Scientist: The target is a cupin domain-containing protein from a Candidatus Bathyarchaeota archaeon: MGFKLDEWGSFLKVGTGYATDVDGKWCSFLETKKGAYRGNHIHPCDQYTVLLGGSAMVVKEINGQLIEYPMTENEVHVTPKGVAHILVPLEDAILYEWWQGPFEAEPCPGVFDEYTKNRDGPSD

The starting nanobody, numbered sequentially along its chain, is: EVQLQASGGGLVQAGGSLRLSCAASGSNIRILKSAWYRQSPGKERELVAKSIGGRTAYADSVKGRFTISNDAAKNTVDLQMNSLKPEDTAVYYCNAAILIYTPDNMYTEDVWGQGTQVTVSS

This is the structural model for those sequences.
């Protein structure tokens, strides 16, 4: 069985998306509008992301520093478990994401304020 | 190695329809993006239709007549071609960005199918 349409997350200002379980892996196709963000949290498992169209970067907190990782279309980007991250589209972006397990996230308040202050988030 | 197999071409009268199909072979794969291109003699290959995460786009010359669709369970990408015209005569090629995932390796490949001839007679 391929994709099943699951419940939408908060997407009114951020963009549309859907998520499903495929072979024990939680995965999603996501649209993220320019002027929004996704993530801004920590996962207990590795996260994999592929930019399919548009432009985006992932910003990670590593050893107290914020490191920007521009995404290359069609390449797999890995965010290791325990790494705080935020997805920042530079243009409207289409992404595919999956995790080694169910989706769980821990908030990381105060870490990415520079990137969220002028952008719409999933809870907005 | 992941392969794309295209089928469904042939000869059809103007105004008729054909359905092209392109199947990806392999285990632990996922089609992430797909497209159909065509090439007429003496011309460069041109994009006809594409699909990315369920969003589609079409060349102006085929809008309203052609529909790209995919079946994730079968790992196929189809092109339904209606209201065919002689100028649609070409070799049609499918293309996909395919995620390959195994326990030890996760990467994408850009894969092309072999061409399938479509000939539209007047």
């Amino acid at each position: 069985m391929g994709f099943k349409l699951d419940e939408w997350g908060s997407f009114l200002k951020v963009g549309t998306g859907y998520a499903t379980d495929v072979d024990g892996k939680w995965c999603s196709f996501l649209e993220t509008k320019k002027g929004a963000y996704r993530g801004n949290h920590i996962h207990p498992c590795d996260q994999y992301t592929v930019l399919l169209g548009g432009s985006a970067m992932v910003v990670k907190e590593i050893n107290g520093q914020l490191i920007e990782y521009p995404m290359t279309e069609n390449e797999v980007h890995v965010t290791p478990k325990g790494v705080a991250h935020i997805l920042v589209p530079l243009e409207d972006a289409i992404l595919y994401e999956w995790w080694q397990g169910p989706f769980e996230a821990e908030p990381c308040p105060g870490v990415f304020d520079e990137y969220t202050k002028n952008r719409d988030g999933p809870s907005d | 190695e992941v392969q794309l197999q295209a089928s469904g071409g042939g000869l059809v009268q103007a105004g008729g329809s054909l359905r092209l199909s392109c199947a990806a072979s392999g285990s632990n794969i996922r089609i992430l993006k797909s497209a159909w291109y065509r090439q007429s003699p003496g011309k460069e290959r041109e994009l006809v239709a594409k699909s990315i995460g369920g969003r589609t786009a079409y060349a102006d010359s085929v809008k309203g007549r052609f529909t790209i669709s995919n079946d994730a369970a079968k790992n196929t990408v189809d092109l339904q071609m209606n209201s065919l015209k002689p100028e649609d005569t070409a070799v049609y090629y499918c293309n996909a960005a395919i995620l390959i995932y195994t326990p030890d390796n996760m990467y994408t490949e850009d894969v092309w199918g072999q061409g399938t001839q479509v000939t539209v007679s007047s």

Colleague: All structures and binding outcomes here are computed predictions, not measurements.

Scientist: What does Arg55Glu, in the binder's CDR2, do?

Colleague: It is predicted to diminish binding sharply. Arg55 forms a salt bridge with the target's Glu31, while this candidate has no reliable placement. Two negative charges facing each other probably repel.

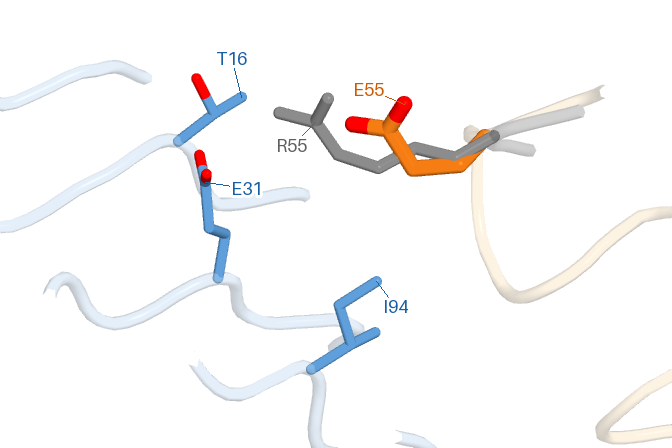
Arg55Glu near the target's Thr16, Glu31 and Ile94, with the old side chain gray, the new one orange and target residues blue. Dashes in these pictures mark polar contacts in a single prediction; the description keeps to bonds found in a majority of the models.

Scientist: And Leu99Gln, in CDR3?

Colleague: That ranks far lower than the starting design. Leu99 rests against the target's Trp98, and with glutamine the docking becomes uncertain. A polar amide may suit that aromatic surface poorly.

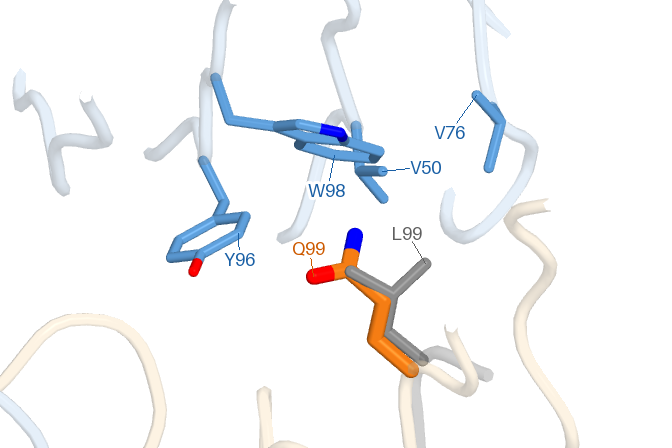
Leu99Gln overlaid on the starting pose, near the target's Tyr96 and Trp98.

Scientist: What about Arg55Tyr with the CDR3 edits Asp104Glu and Asn105Ile?

Colleague: This is a much poorer predicted binder, with no dependable pose. Tyrosine cannot form the salt bridge to the target's Glu31, and the other two positions have no stable contact to lose, but the edits cannot be judged separately.

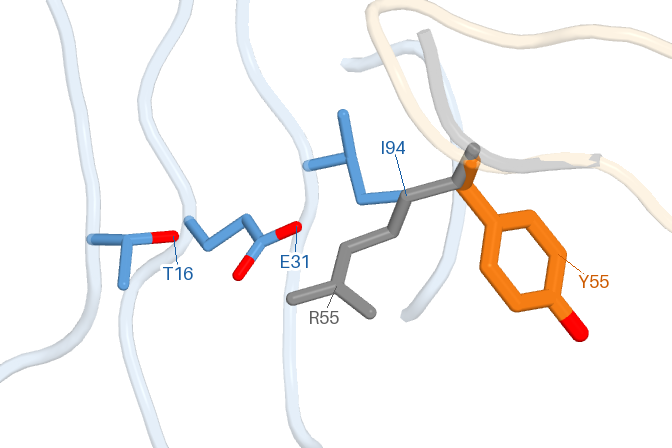
Arg55Tyr overlaid on the starting pose, near the target's Glu31 and Ile94.

Scientist: How does Ala97Leu, in CDR3, fare?

Colleague: It is predicted to boost binding and becomes the template, the design that receives further edits. Alanine only grazes the target's Asn74, whereas leucine packs against it, plausibly filling a gap. The binder also shifts: its Tyr101 gains the target's Val22, and its Met106 trades the target's Tyr48 for Lys25. Its Leu32 leaves the target's Val50, and its Thr108 loses a hydrogen bond to the Asn74 backbone.

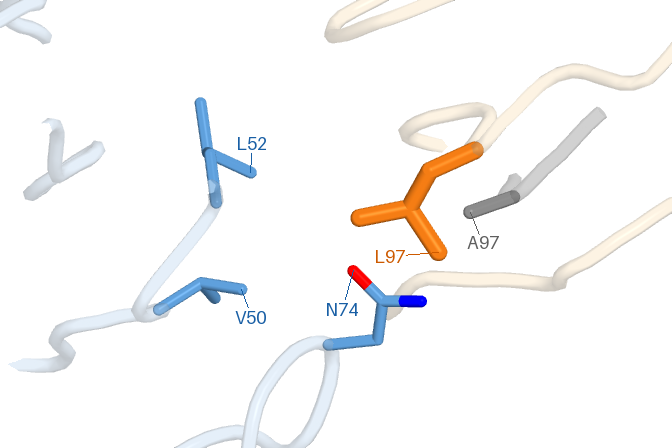
Ala97Leu beside the target's Val50, Leu52 and Asn74.

Scientist: What happens with Arg55Lys on that template?

Colleague: The edit is predicted to be harmless, though the template keeps arginine. Here Arg55 lies against the target's Leu5, Trp8 and Glu31. Lysine retains only the Glu31 salt bridge, suggesting that the extra packing adds little.

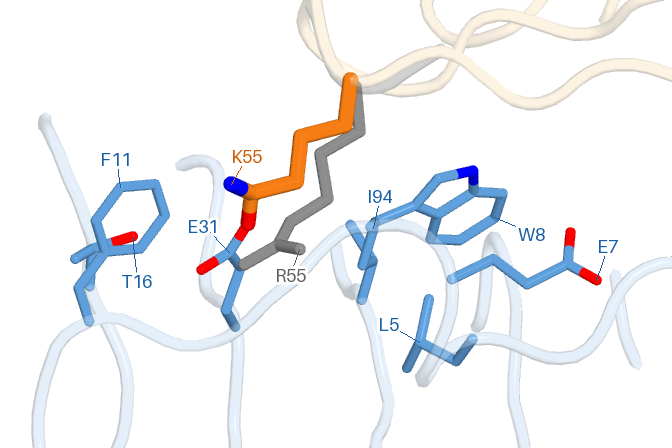
Arg55Lys with the target's Leu5, Trp8 and Glu31.

Scientist: Suppose Arg55Tyr comes with Met106Ile and Asp110Asn, both in CDR3?

Colleague: The candidate ranks about level, and the template stays. Neither Tyr55 nor Asn110 holds a steady contact. Ile106 keeps the target's Trp98 but exchanges its Val22, Lys25 and Cys27 for Tyr48 and Val76. The binder moves, regaining the Leu32 packing and Thr108 hydrogen bond lost earlier, while its Tyr101 leaves Val22. So the Glu31 salt bridge appears dispensable in this setting.

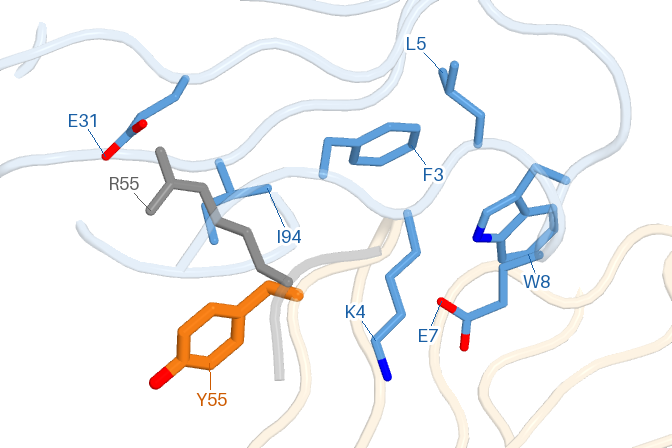
Arg55Tyr among the target's Leu5, Trp8, Glu31 and Ile94.

Scientist: What of Leu99Arg, Tyr101Ser and Pro103Gly, all in CDR3?

Colleague: Together they are predicted to be very harmful, and no convincing complex emerges. In the template, Leu99 touches the target's Tyr96 and Trp98, Tyr101 meets its Val22 and Asp23, and the Pro103 backbone hydrogen-bonds to its Lys25. Lost packing and a floppier loop could both contribute.

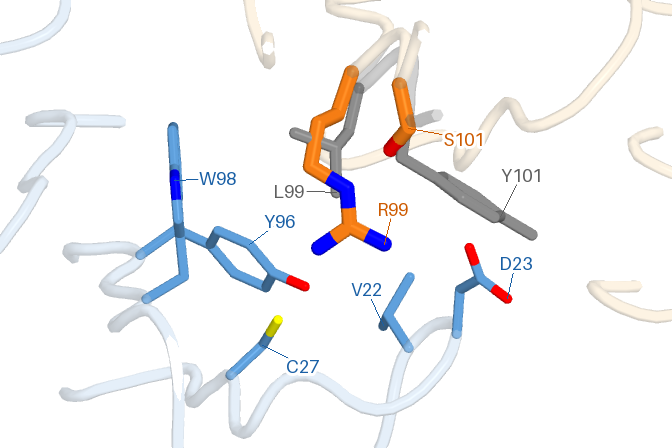
Leu99Arg and Tyr101Ser overlaid on the template's pose, near the target's Val22, Asp23, Tyr96 and Trp98.

Scientist: And Ile52Pro and Gly53Arg in CDR2, plus Tyr101Phe?

Colleague: That candidate ranks far lower and cannot be placed with confidence. The binder's Ile52 sits on the target's hydrophobic Leu52 and Ile94, and the binder's Gly53 just brushes the target's Phe29. Proline might distort the loop, or arginine might not fit.

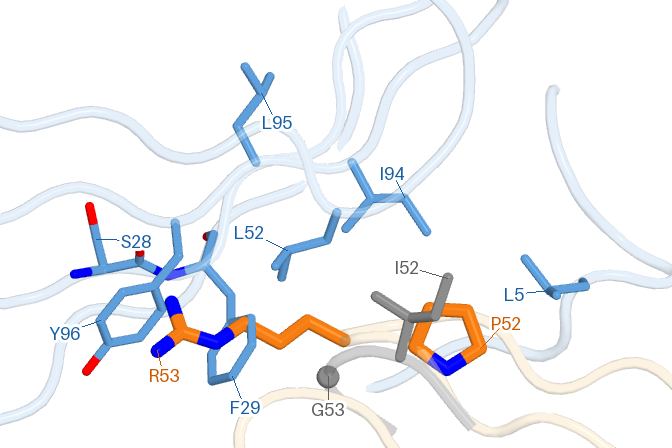
Gly53Arg and Ile52Pro overlaid on the template's pose, near the target's Phe29, Leu52 and Ile94.

Scientist: What does Leu99Asn do alone?

Colleague: It makes a poorer predicted binder. Asparagine still touches the target's Tyr96 and adds a hydrogen bond to it, but loses Trp98. The new bond apparently does not repay the lost hydrophobic packing.

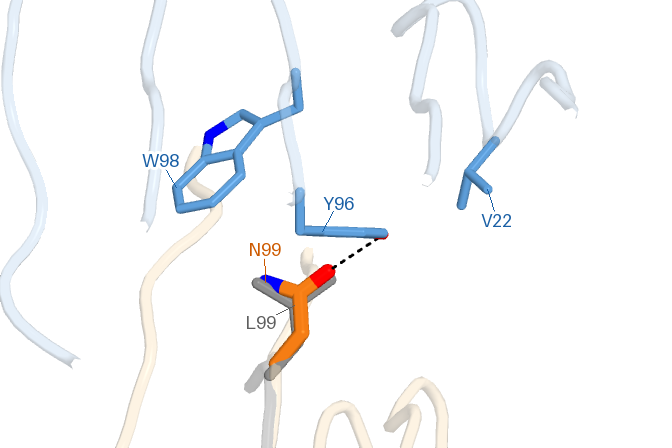
Leu99Asn beside the target's Tyr96 and Trp98.

Scientist: How about Gly54Arg, in CDR2, with Tyr101Ile and Asp110Asn?

Colleague: This is a better predicted binder and becomes the template. Where glycine has no lasting contact, Arg54 lies against the target's Trp8 and Tyr18, with a backbone hydrogen bond to Tyr18. Arginine's long chain and flat, charged tip generally suit aromatic rings. Ile101 keeps the target's Val22 but releases its Asp23, which now hydrogen-bonds to Asn28 in the binder's CDR1. Position 110 still only skims the target's Asn74, and the binder's Met106 loses the target's Lys25. Arg54 is a tempting explanation, but the gain belongs to the edits as a set.

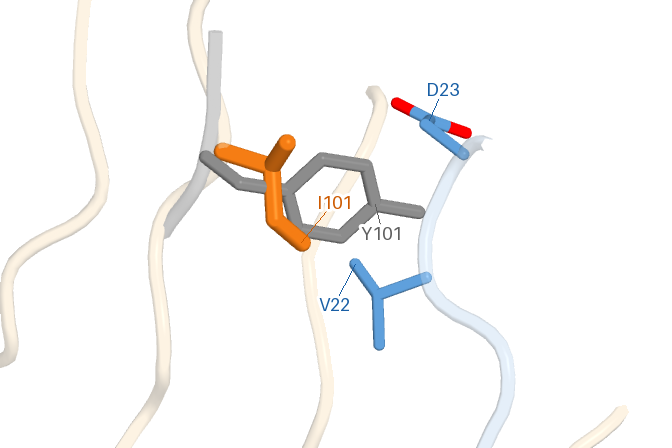
Tyr101Ile beside the target's Val22 and Asp23.

Scientist: What about Leu99Arg by itself?

Colleague: Predicted binding is greatly diminished, and the pose is unresolved. As with glutamine and asparagine, the likely cost is putting a polar group where leucine covers the target's Tyr96 and Trp98.

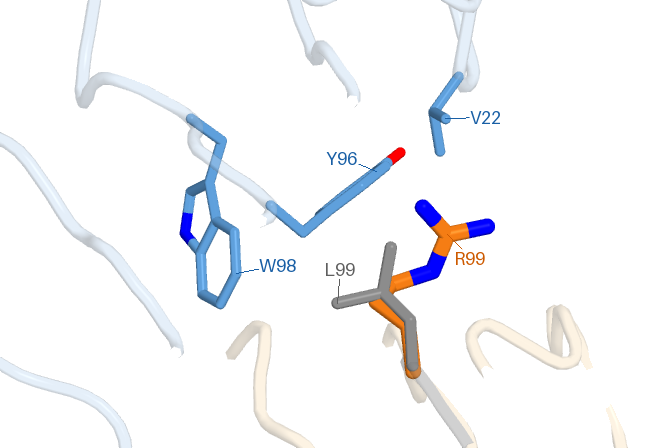
Leu99Arg overlaid on the template's pose, near the target's Tyr96 and Trp98.

Scientist: And Ile52Val, Leu97Phe and Leu99Tyr together?

Colleague: They rank far lower, without a trustworthy pose. The template's Ile52 meets the target's Leu52 and Ile94, Leu97 meets the target's Asn74, and Leu99 its aromatic pair. The new rings may be too bulky, or valine too short.

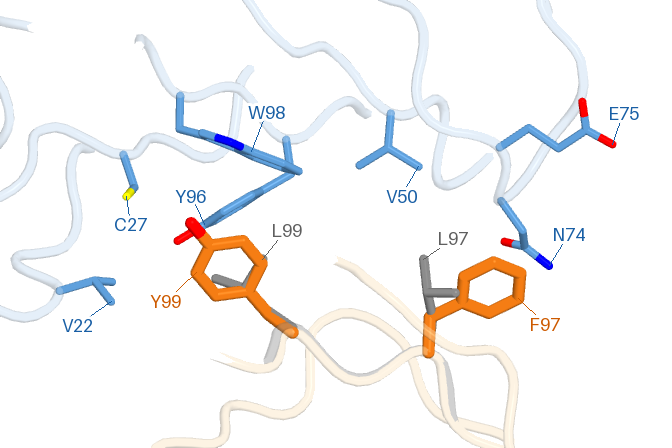
Leu99Tyr and Leu97Phe overlaid on the template's pose, near the target's Asn74, Tyr96 and Trp98.

Scientist: What comes of Lys33Arg in CDR1, Arg54Met, and Thr108Asn in CDR3?

Colleague: The combination is predicted to be very harmful, leaving the binder's position uncertain. The template's Lys33 packs against the target's Leu52, hydrogen-bonds to that residue's backbone and to Asn74, and forms a salt bridge with Glu73. Arginine may not fit this network. However, Arg54's aromatic contacts and Thr108's packing against the target's Val76 are also at stake.

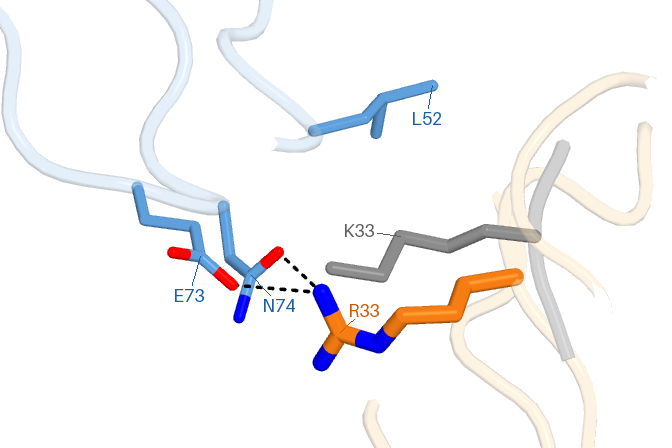
Lys33Arg with the target's Leu52, Glu73 and Asn74.

Scientist: How do Ile52Thr, Arg54Tyr and Asn110Arg fare?

Colleague: They give a much poorer predicted binder. Thr52 keeps the target's Leu52 and Ile94, and Arg110 hardly reaches its Asn74. Tyr54 lies along the target's Thr16, Gly17 and Tyr18 and hydrogen-bonds to Thr16, giving up Trp8 and the Tyr18 hydrogen bond. The binder shifts, parting its Asn28 and Ile101 from the target's Asp23 and Val22. Those losses may matter, but the contacts do not fully explain so large a drop.

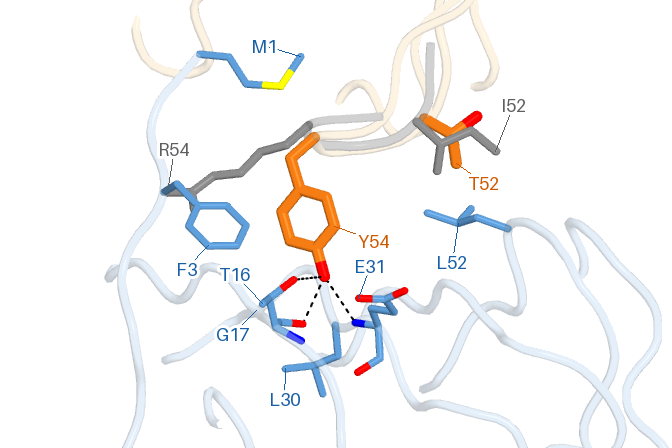
Arg54Tyr and Ile52Thr near the target's Thr16, Gly17 and Leu52.

Scientist: And Thr108Tyr?

Colleague: It ranks far lower, with no clear binding position. Threonine fits against the target's Val76, where there is probably too little room for a tyrosine ring.

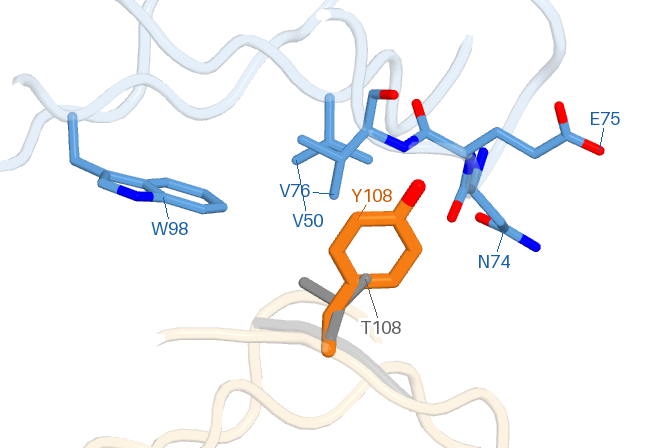
Thr108Tyr overlaid on the template's pose, near the target's Asn74, Val76 and Trp98.

Scientist: Which design comes out best overall?

Colleague: The template carrying Gly54Arg, Ala97Leu, Tyr101Ile and Asp110Asn ranks far higher than the start, and its interface is confidently predicted. Its sequence is: EVQLQASGGGLVQAGGSLRLSCAASGSNIRILKSAWYRQSPGKERELVAKSIGRRTAYADSVKGRFTISNDAAKNTVDLQMNSLKPEDTAVYYCNALILIITPDNMYTENVWGQGTQVTVSS

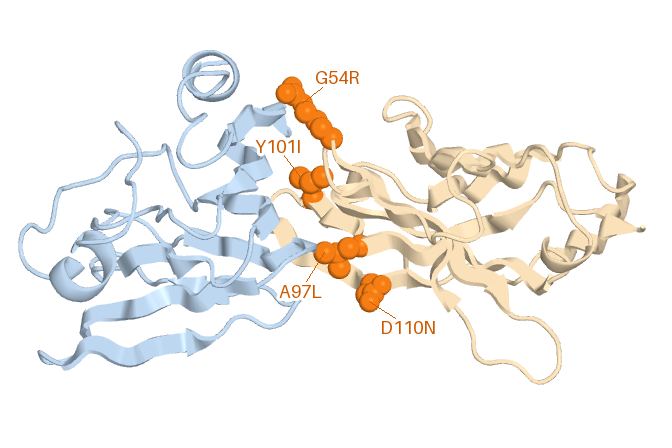
The whole final complex, with the target pale blue, the binder pale orange and side chains that differ from the start as orange spheres.

Scientist: So what does this target want from a binder?

Colleague: The predictions favor aliphatic side chains against its strands: the binder's Leu99 on Tyr96 and Trp98, its Ile52 on Leu52 and Ile94, its Leu32 on Leu52 and Tyr96, and its Met106 on Cys27 and Trp98. Single edits give the clearest support to Leu99, to leucine over alanine at 97 beside the target's Asn74, and to compact Thr108 beside its Val76.

Around that patch, they favor Lys33 at the target's Glu73, and Arg54 at its Trp8 and Tyr18 together with Ile101 at its Val22, though these positions change only in combinations. Binder position 55 takes arginine or lysine opposite Glu31, and tolerates tyrosine in one setting.

The predictions argue against glutamate at 55, polar or charged residues at 99, and tyrosine at 108. Combinations that replace the binder's Ile52 or Lys33 also rank far lower, and an added hydrogen bond is no guarantee of better predicted binding when packing is lost.